Changes to a nanobody directed at a STAS domain

The starting design was a nanobody (VHH) of 121 residues, and it had no reliably predicted position on its target, a STAS domain-containing protein from Rhodospirillales. Every structure and every verdict on binding in this account came from computation, and none from experiment.

The target sequence was: MKYQVSEKGNTATARISGQMTFSDRGEVSGLALALTRGNLPEIVVDLSAVEYIDSAGLGVLLILREAAQEKGRTITLTGMTGSVKEVLDLACFDTLFTFKS

The starting nanobody sequence was: EVQLVESGGGLVQPGGSLRLSCAASGRIPSILRMGWFRQAPGKGRELVASINADSSSPYYPDSVEGRFTISRDNAKRMVYLQMNSLRAEDTAVYYCAAIVEGGGGGLRAYWGQGTQVTVSS

Here is the predicted structure of the unmutated complex.
Amino acid sequence: MKYQVSEKGNTATARISGQMTFSDRGEVSGLALALTRGNLPEIVVDLSAVEYIDSAGLGVLLILREAAQEKGRTITLTGMTGSVKEVLDLACFDTLFTFKS
Amino acid sequence: EVQLVESGGGLVQPGGSLRLSCAASGRIPSILRMGWFRQAPGKGRELVASINADSSSPYYPDSVEGRFTISRDNAKRMVYLQMNSLRAEDTAVYYCAAIVEGGGGGLRAYWGQGTQVTVSS
């Protein structure tokens, strides 16, 4: 997993690329910190460059959601297409996150 | 490869019941979650029930809660959707779907071809 975090207006955005597979807990904690330390009310996770996701990748998204909830921030998933979109729909992630095209 | 085949669709009167079945076949190394989607004419595809491989954590949207029940029979490699108190707005093509973890670790969704459910007097 590779990511870039940017802040613009009221929104902190993480653009994730490559394969959302994960074996390093420090990487997830760093991402969660980067998204929340700016005190911005909106968090966006951009999945448009994600090629595929595994069960650990779903866990990453859940950890980010928990971090956002702890700070009272909103969290939105955007840009998911193809098999990633289908997996997230079946996993009911639209009940846990806001989805935005 | 995973193959999903739906059955049990048909024509039913309002207030009636139908039971949809989905048979999973082929190489099934790791199904994590299965569910049912529906698509009415001119509408997007909508999740109507899903459940974990171990039959835990069933989910239903408000539009079907209390009327639809998803269940699994792992020995027969089947998933079922019991639909009660059917309404005209339940008319759609119903699709079975599964999240499968492949040998490379990636998750993929597999879909059946769909079965038509028509609720009409």
């Amino acid at each position: 997993m590779k990511y870039q975090v940017s802040e613009k207006g009221n929104t902190a955005t993480a653009r994730i690329s490559g394969q959302m597979t994960f074996s390093d807990r420090g990487e997830v904690s760093g991402l969660a910190l980067a998204l929340t330390r700016g005190n911005l009310p909106e968090i966006v996770v951009d999945l448009s460059a994600v090629e595929y996701i595994d069960s650990a990748g779903l866990g990453v998204l859940l950890i980010l959601r928990e971090a956002a909830q702890e700070k009272g921030r909103t969290i939105t998933l955007t840009g998911m297409t193809g098999s990633v979109k289908e997996v997230l729909d079946l996993a009911c992630f639209d009940t846990l996150f806001t989805f935005k095209s | 490869e995973v193959q999903l085949v739906e059955s049990g669709g048909g024509l039913v009167q309002p207030g009636g019941s139908l039971r949809l079945s989905c048979a999973a076949s082929g190489r099934i190394p790791s199904i994590l979650r299965m569910g049912w989607f529906r698509q009415a004419p001119g509408k997007g595809r909508e999740l109507v029930a899903s459940i974990n491989a171990d039959s835990s954590s069933p989910y239903y949207p408000d539009s079907v809660e209390g009327r639809f029940t998803i269940s699994r029979d792992n020995a027969k490699r089947m998933v079922y959707l019991q639909m009660n108190s059917l309404r005209a707005e339940d008319t759609a093509v119903y699709y079975c779907a599964a999240i499968v973890e492949g040998g490379g670790g990636g998750l993929r969704a597999y879909w059946g071809q769909g079965t038509q459910v028509t609720v009409s007097s």

Residues were numbered sequentially along each chain, without an antibody numbering scheme. Each mutant was made from the best design so far and compared with it, and its changes were carried forward only if it improved on that design.

The first mutant combined G106D and L107F in CDR3, the third of the nanobody's binding loops. With the starting design unplaced, neither Gly106 nor Leu107 had known partners. Predicted binding was weaker, and the changes were dropped. The mutant could not be placed reliably either, so contacts offered no explanation.

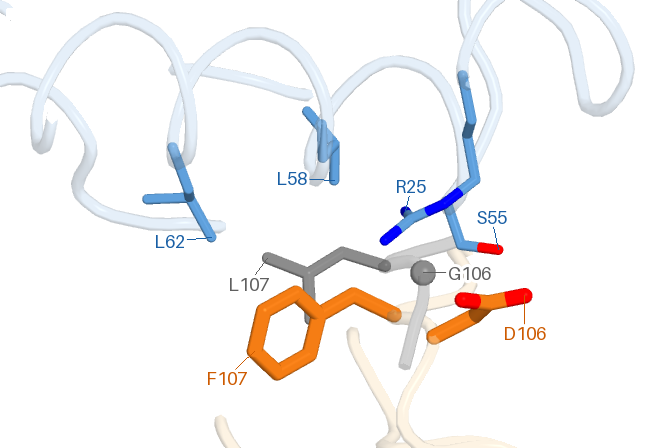
Changes G106D and L107F, with the old binder laid onto the new pose, showing old side chains in gray, new ones in orange and target Arg25, Ser55, Leu58 and Leu62 in blue. These views use one predicted model apiece and draw its polar contacts as dashes; the text goes by what most predictions agree on, which may be fewer bonds.

The change G104N gave a side chain to a CDR3 glycine whose contacts were likewise undefined. It was predicted to be tolerated, with no clear gain, and the starting design stayed in place. The mutant did adopt a definite pose, in which Asn104 lay against target Tyr52 and hydrogen-bonded to it through both backbone and side chain. Plausible contacts were thus not enough to make a better design.

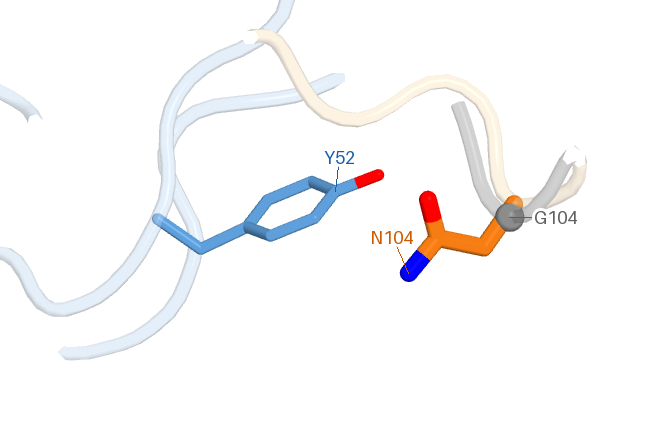
The G104N change beside target Tyr52.

Next, S50V in CDR2 was paired with L107Y in CDR3, at positions with no assignable contacts in the starting design. The pair was predicted to be harmful and was set aside. No dependable pose emerged, and the effects of losing a small polar side chain and gaining an aromatic one could not be separated.

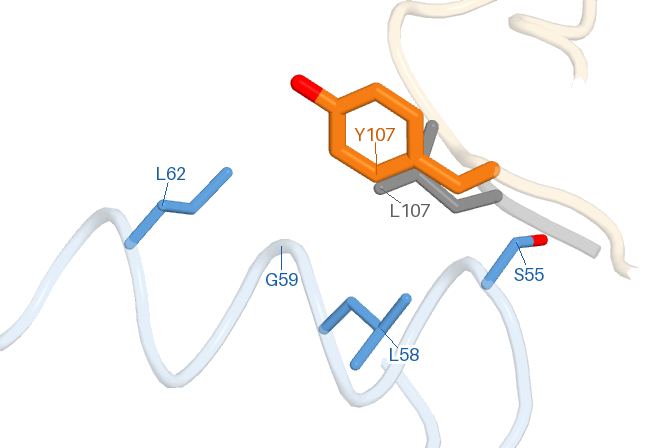
L107Y near target Ser55, Leu58, Gly59 and Leu62, with the old binder laid onto the new pose.

At the base of CDR3, A97W replaced an alanine of unknown contacts with the largest side chain. This mutant had weaker predicted binding and was discarded. Its placement remained uncertain. Tryptophan may have crowded the foot of the loop, although no contacts were available to support that idea.

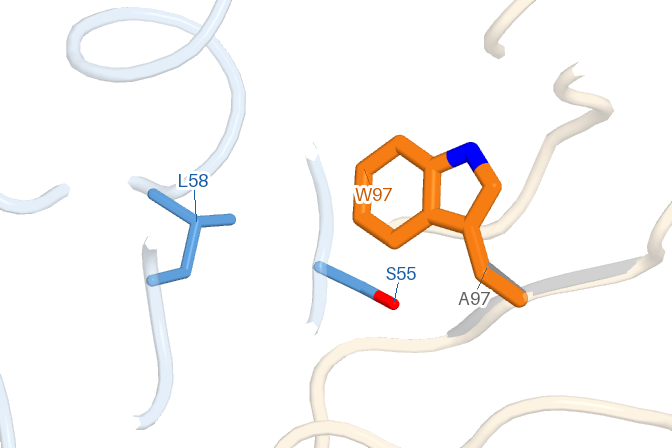
A97W near target Ser55 and Leu58, with the old binder laid onto the new pose.

Another mutant joined S30A in CDR1 to G104N, again with no defined partners for the old residues. The combination was predicted to be advantageous, and it became the best design so far. The nanobody now had a definite pose, with Asn104 grazing target Tyr52 and Ala30 making no consistent contact. Since G104N alone had been neutral, S30A appeared to contribute, at least in its company. An effect on loop shape was possible, but the contacts did not explain the gain.

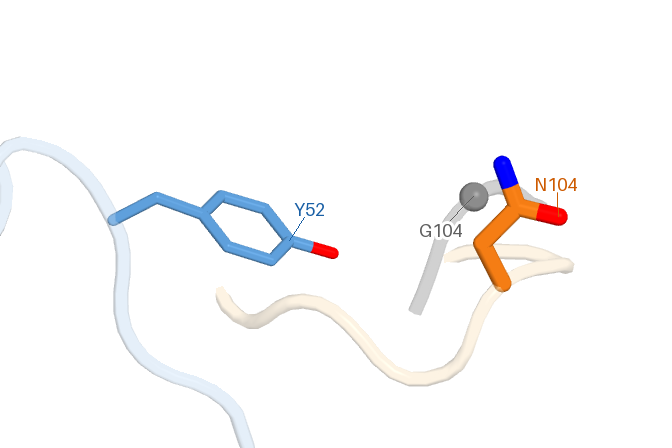
G104N, as made together with S30A, beside target Tyr52.

On this background, E101H and A109T were made together in CDR3. Binder Glu101 had been in marginal contact with target Ser55, and Ala109 had just reached target Glu86 and Val87. Predicted binding was much weaker, and neither change was kept. The pose became uncertain, and either the loss of the acid or the arrival of a polar threonine could have been responsible.

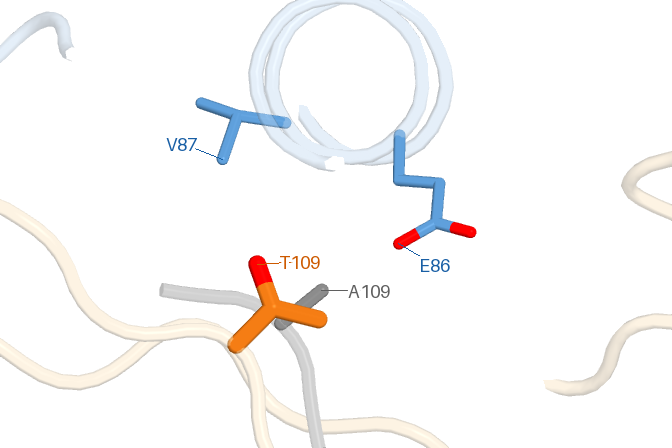
A109T with target Glu86 and Val87.

The single change A109V enlarged the same alanine, which had only brushed target Glu86 and Val87. It was predicted to be highly advantageous and was carried forward with S30A and G104N. Val109 nestled against Glu86, Val87 and Leu90 on a target helix, although binder Ile99 lost its packing against Val87. Residues three or four apart share a face of a helix, and valine's extra methyl groups probably filled space along this face that alanine had left empty.

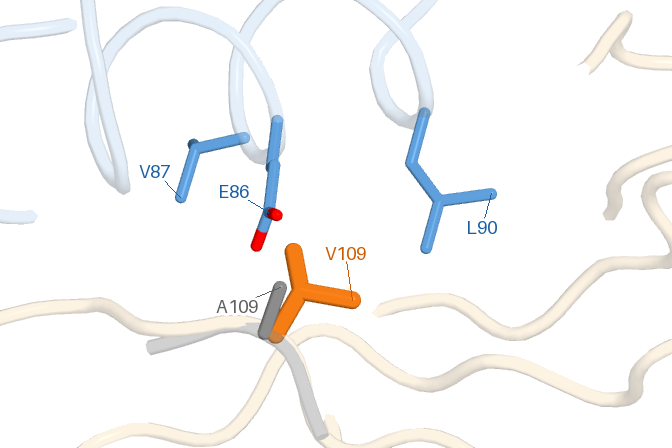
A109V with target Glu86, Val87 and Leu90.

In CDR2, N52D turned an amide into an acid at binder Asn52, which had no lasting contact with the target. The change was predicted to be damaging, so asparagine stayed. Asp52 made no lasting contact either, leaving the loss unexplained by the interface.

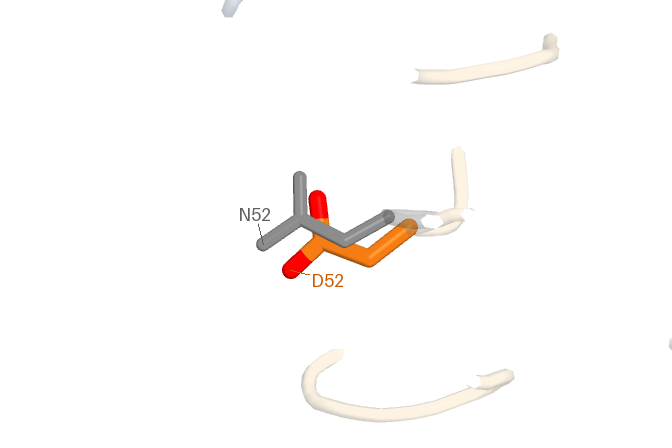
The N52D change, with no target residue near enough to be drawn.

The change M34A shortened a CDR1 methionine that lightly touched target Leu90. Predicted binding was weaker, and the mutant was dropped. Ala34 kept the same faint contact. Because this position usually points into the core of a nanobody, the cost may have come from poorer support beneath the loops.

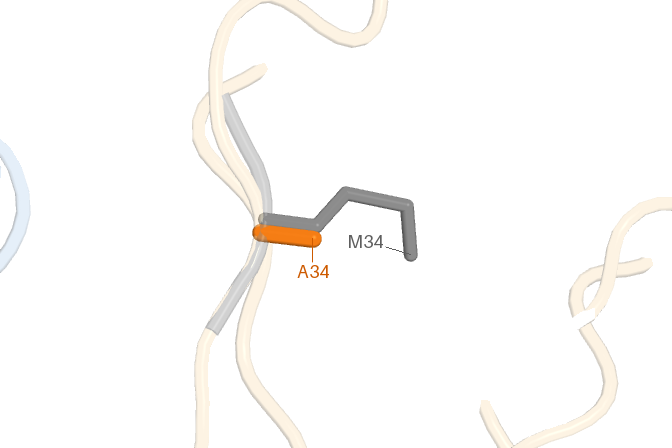
The M34A change, with no target residue within drawing range.

With M34T, the same methionine at the fringe of target Leu90 became threonine. This was predicted to be harmless but no improvement, and Met34 was retained. The light contact again persisted. Threonine's branched side chain perhaps filled enough internal space to stand in for methionine where alanine could not.

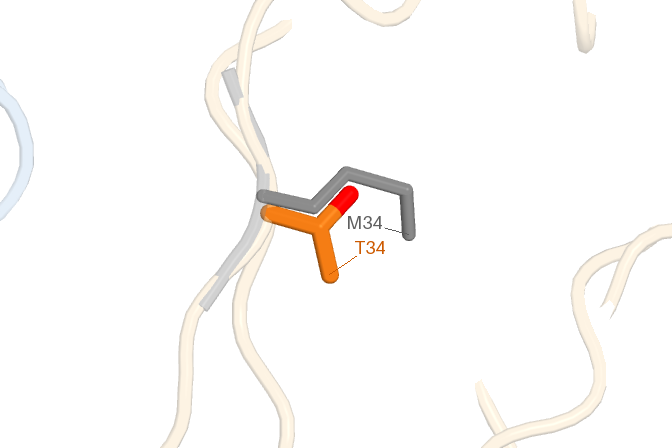
The M34T change, with no target residue close enough to appear.

The following mutant carried R33E and L107Y. In CDR1, Arg33 had hydrogen-bonded to the backbone of target Leu90. Leu107 had formed a backbone-to-backbone hydrogen bond with target Ile53 while resting against Asp54, Leu58 and Val87. Together the changes were predicted to be severely damaging, and they were rejected. The nanobody no longer had a reliable placement. Glutamate cannot replace arginine as a hydrogen-bond donor, and tyrosine might not have fitted the leucine's space, so either change could have done the harm.

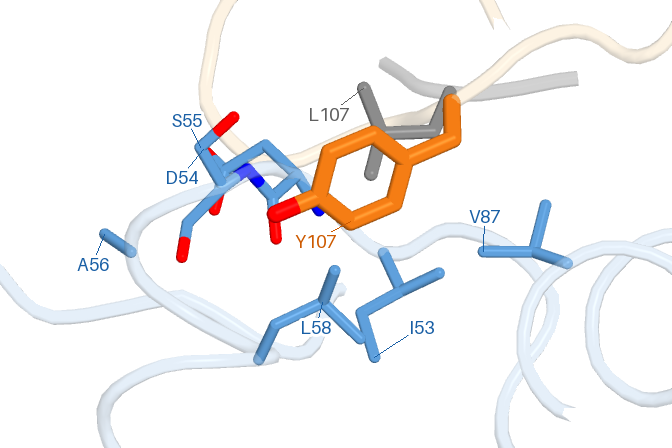
L107Y among target Ile53, Asp54, Leu58 and Val87, with the mutant laid onto the earlier design's pose.

The changes N104S and V109A shortened two CDR3 side chains: Asn104, at the edge of target Tyr52, and Val109, set against target Glu86, Val87 and Leu90. Predicted binding was far weaker, and the best design so far stood. The pose was no longer well defined. Undoing the favorable valine was the likelier cause, though a contribution from serine could not be excluded.

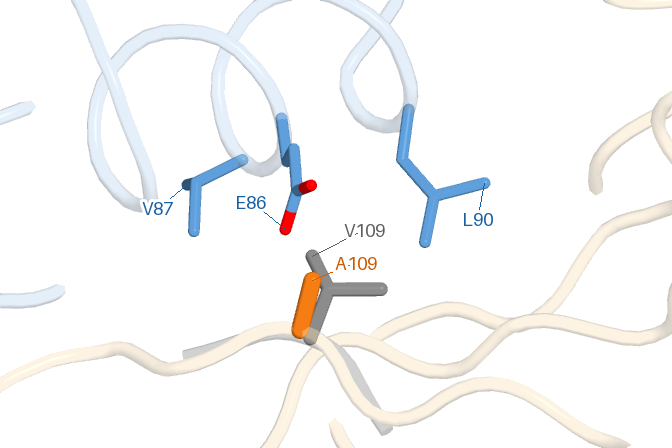
V109A, as made together with N104S, with target Glu86, Val87 and Leu90.

V109A was also combined with Y59I in CDR2. Binder Tyr59 had lain against target Cys92 and Thr95, beyond the helical patch covered by Val109. This mutant was predicted to be very harmful and was not pursued. It could not be positioned with confidence. Both changes probably removed packing surface, but with valine also gone, the importance of the tyrosine ring remained open.

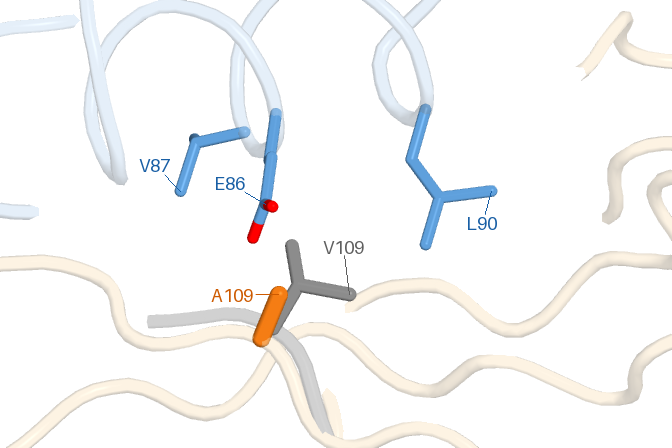
V109A near target Glu86, Val87 and Leu90, with the mutant laid onto the earlier design's pose.

The change L107F was then made alone, at the leucine that bonded to the backbone of target Ile53 and sat among Asp54, Leu58 and Val87. Much weaker predicted binding followed, and leucine was kept. No trustworthy pose remained. Phenylalanine is also hydrophobic and has the same backbone groups, so the likely difficulty was the size and flat shape of its ring. This agreed with the earlier aromatic changes here, each of which had been confounded by a second change.

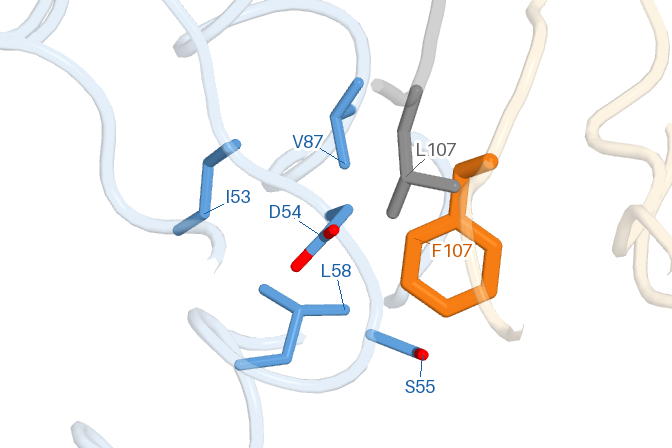
L107F with target Ile53, Asp54, Ser55, Leu58 and Val87.

In the V109W mutant, tryptophan replaced the valine that met target Glu86, Val87 and Leu90. The change was predicted to be strongly damaging and was discarded. The placement became uncertain, suggesting that a space suited to valine could not admit an indole ring. The earlier gain over alanine had apparently depended on fit more than on bulk.

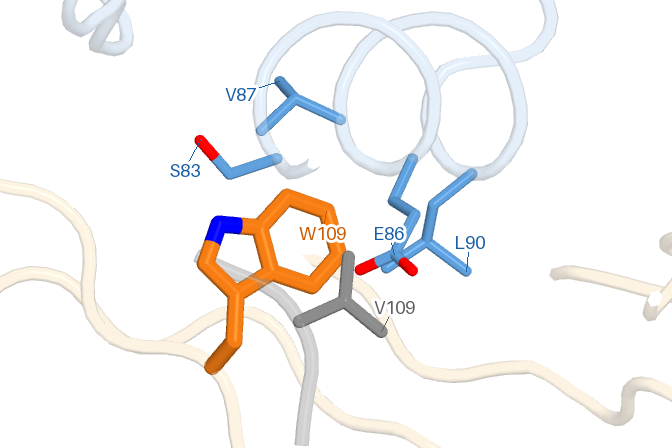
V109W with target Ser83, Glu86, Val87 and Leu90.

The change V109R put a long, positive side chain in place of the same valine, whose target neighbors included the acidic Glu86. Predicted binding was far weaker, so valine remained. There was no reliable pose and hence no evidence of a salt bridge. Arginine was probably too long and too polar for a site partly formed by target Val87 and Leu90.

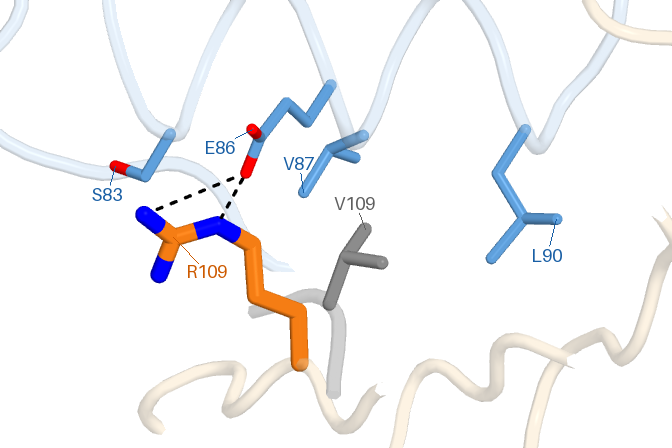
V109R with target Ser83, Glu86, Val87 and Leu90.

With L107V, the leucine lying against target Asp54, Leu58 and Val87 gave way to a smaller aliphatic residue. This was predicted to be highly damaging and was not adopted. The mutant lacked a settled position on the target. Valine is shorter and branches nearer the backbone, so it may have fallen short of the hydrophobic partners or disturbed the bond to target Ile53. Together with the aromatic changes, it pointed to a need for leucine's particular shape.

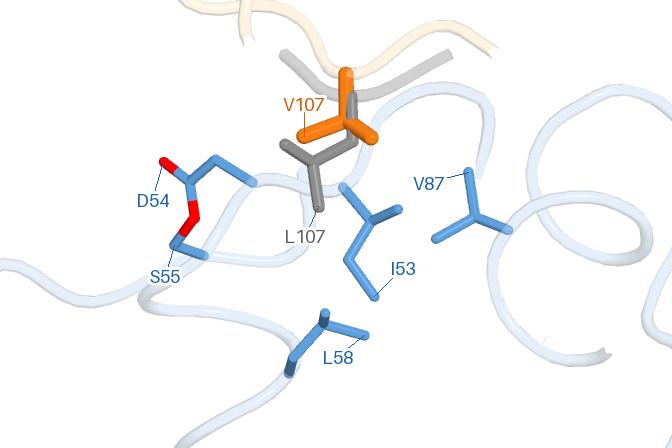
L107V among target Ile53, Asp54, Leu58 and Val87, with the mutant laid onto the earlier design's pose.

A further mutant paired M34A with N104S, at residues in glancing contact with target Leu90 and Tyr52, respectively. The pair was predicted to be harmful and was left behind. Both light contacts survived. Elsewhere, binder Glu101 gained a hydrogen bond to target Ser55 but came close to the like charge of target Asp54, which may have offset the bond. M34A had been unfavorable by itself, so no separate cost could be assigned to serine.

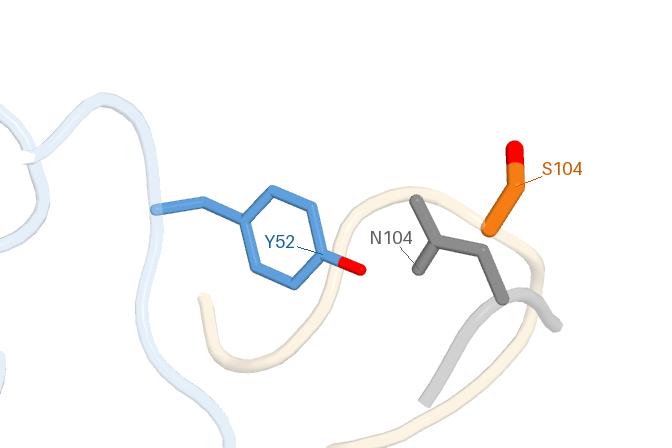
N104S beside target Tyr52.

In CDR1, P29D replaced a proline that had no persistent contact with the target. Predicted binding was stronger, and this mutant became the best design so far. Asp29 had no persistent contact either, so the interface did not account for the improvement. Releasing the proline's constraint on the backbone, or adding a surface charge, may have acted indirectly.

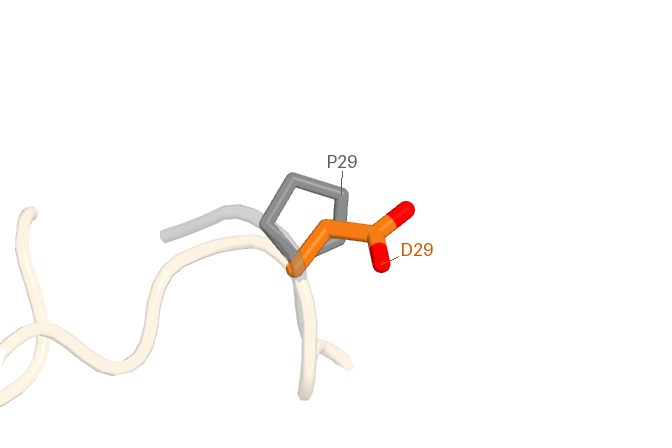
The P29D change, with no target residue near enough to be shown.

This last mutant was the best design overall. It carried P29D, S30A, G104N and A109V, had a confidently modelled interface, and was predicted to bind much more strongly than the starting design.

Its sequence was: EVQLVESGGGLVQPGGSLRLSCAASGRIDAILRMGWFRQAPGKGRELVASINADSSSPYYPDSVEGRFTISRDNAKRMVYLQMNSLRAEDTAVYYCAAIVEGGNGGLRVYWGQGTQVTVSS

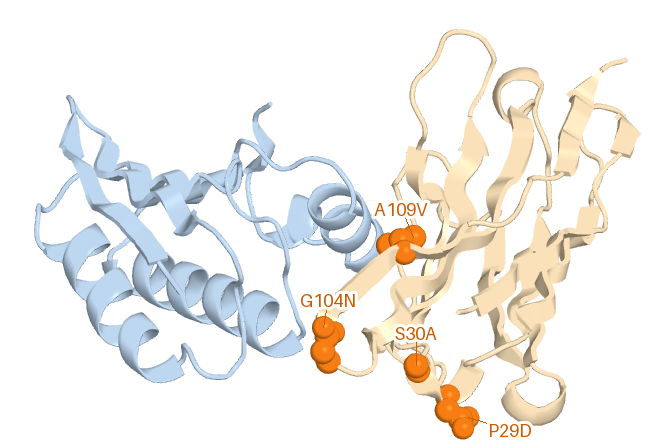
The whole final complex, with the target in pale blue, the binder in pale orange and the side chains changed by P29D, S30A, G104N and A109V as orange spheres.

Taken together, the predictions favored a binder that placed closely fitting aliphatic side chains from CDR3 on the target's hydrophobic patch around Leu58, Val87 and Leu90. Binder position 107 called for leucine, lying against target Asp54, Leu58 and Val87 with its backbone bonded to that of Ile53. Position 109 called for valine, seated on target Glu86, Val87 and Leu90. Nearby, the backbones of binder Asn104 and Gly106 hydrogen-bonded to target Tyr52, and binder Ile99 covered target Leu90 and Ala91.

Aromatic residues and a hydrogen-bond donor completed the modelled interface, although none was tested by a single change. Binder Phe37 met target Asp89 and Leu90, binder Tyr59 met target Cys92 and Thr95, and binder Trp111 both rested on and hydrogen-bonded to target Glu86. Binder Arg33 bonded to the backbone of target Leu90. Away from the main contacts, the predictions favored aspartate at binder position 29, alanine at 30 in the company of Asn104, and methionine or threonine at 34. They argued against an aromatic ring or the shorter valine at 107, against alanine, tryptophan or arginine at 109, and, less strongly, against alanine at 34, aspartate at 52 and tryptophan at 97.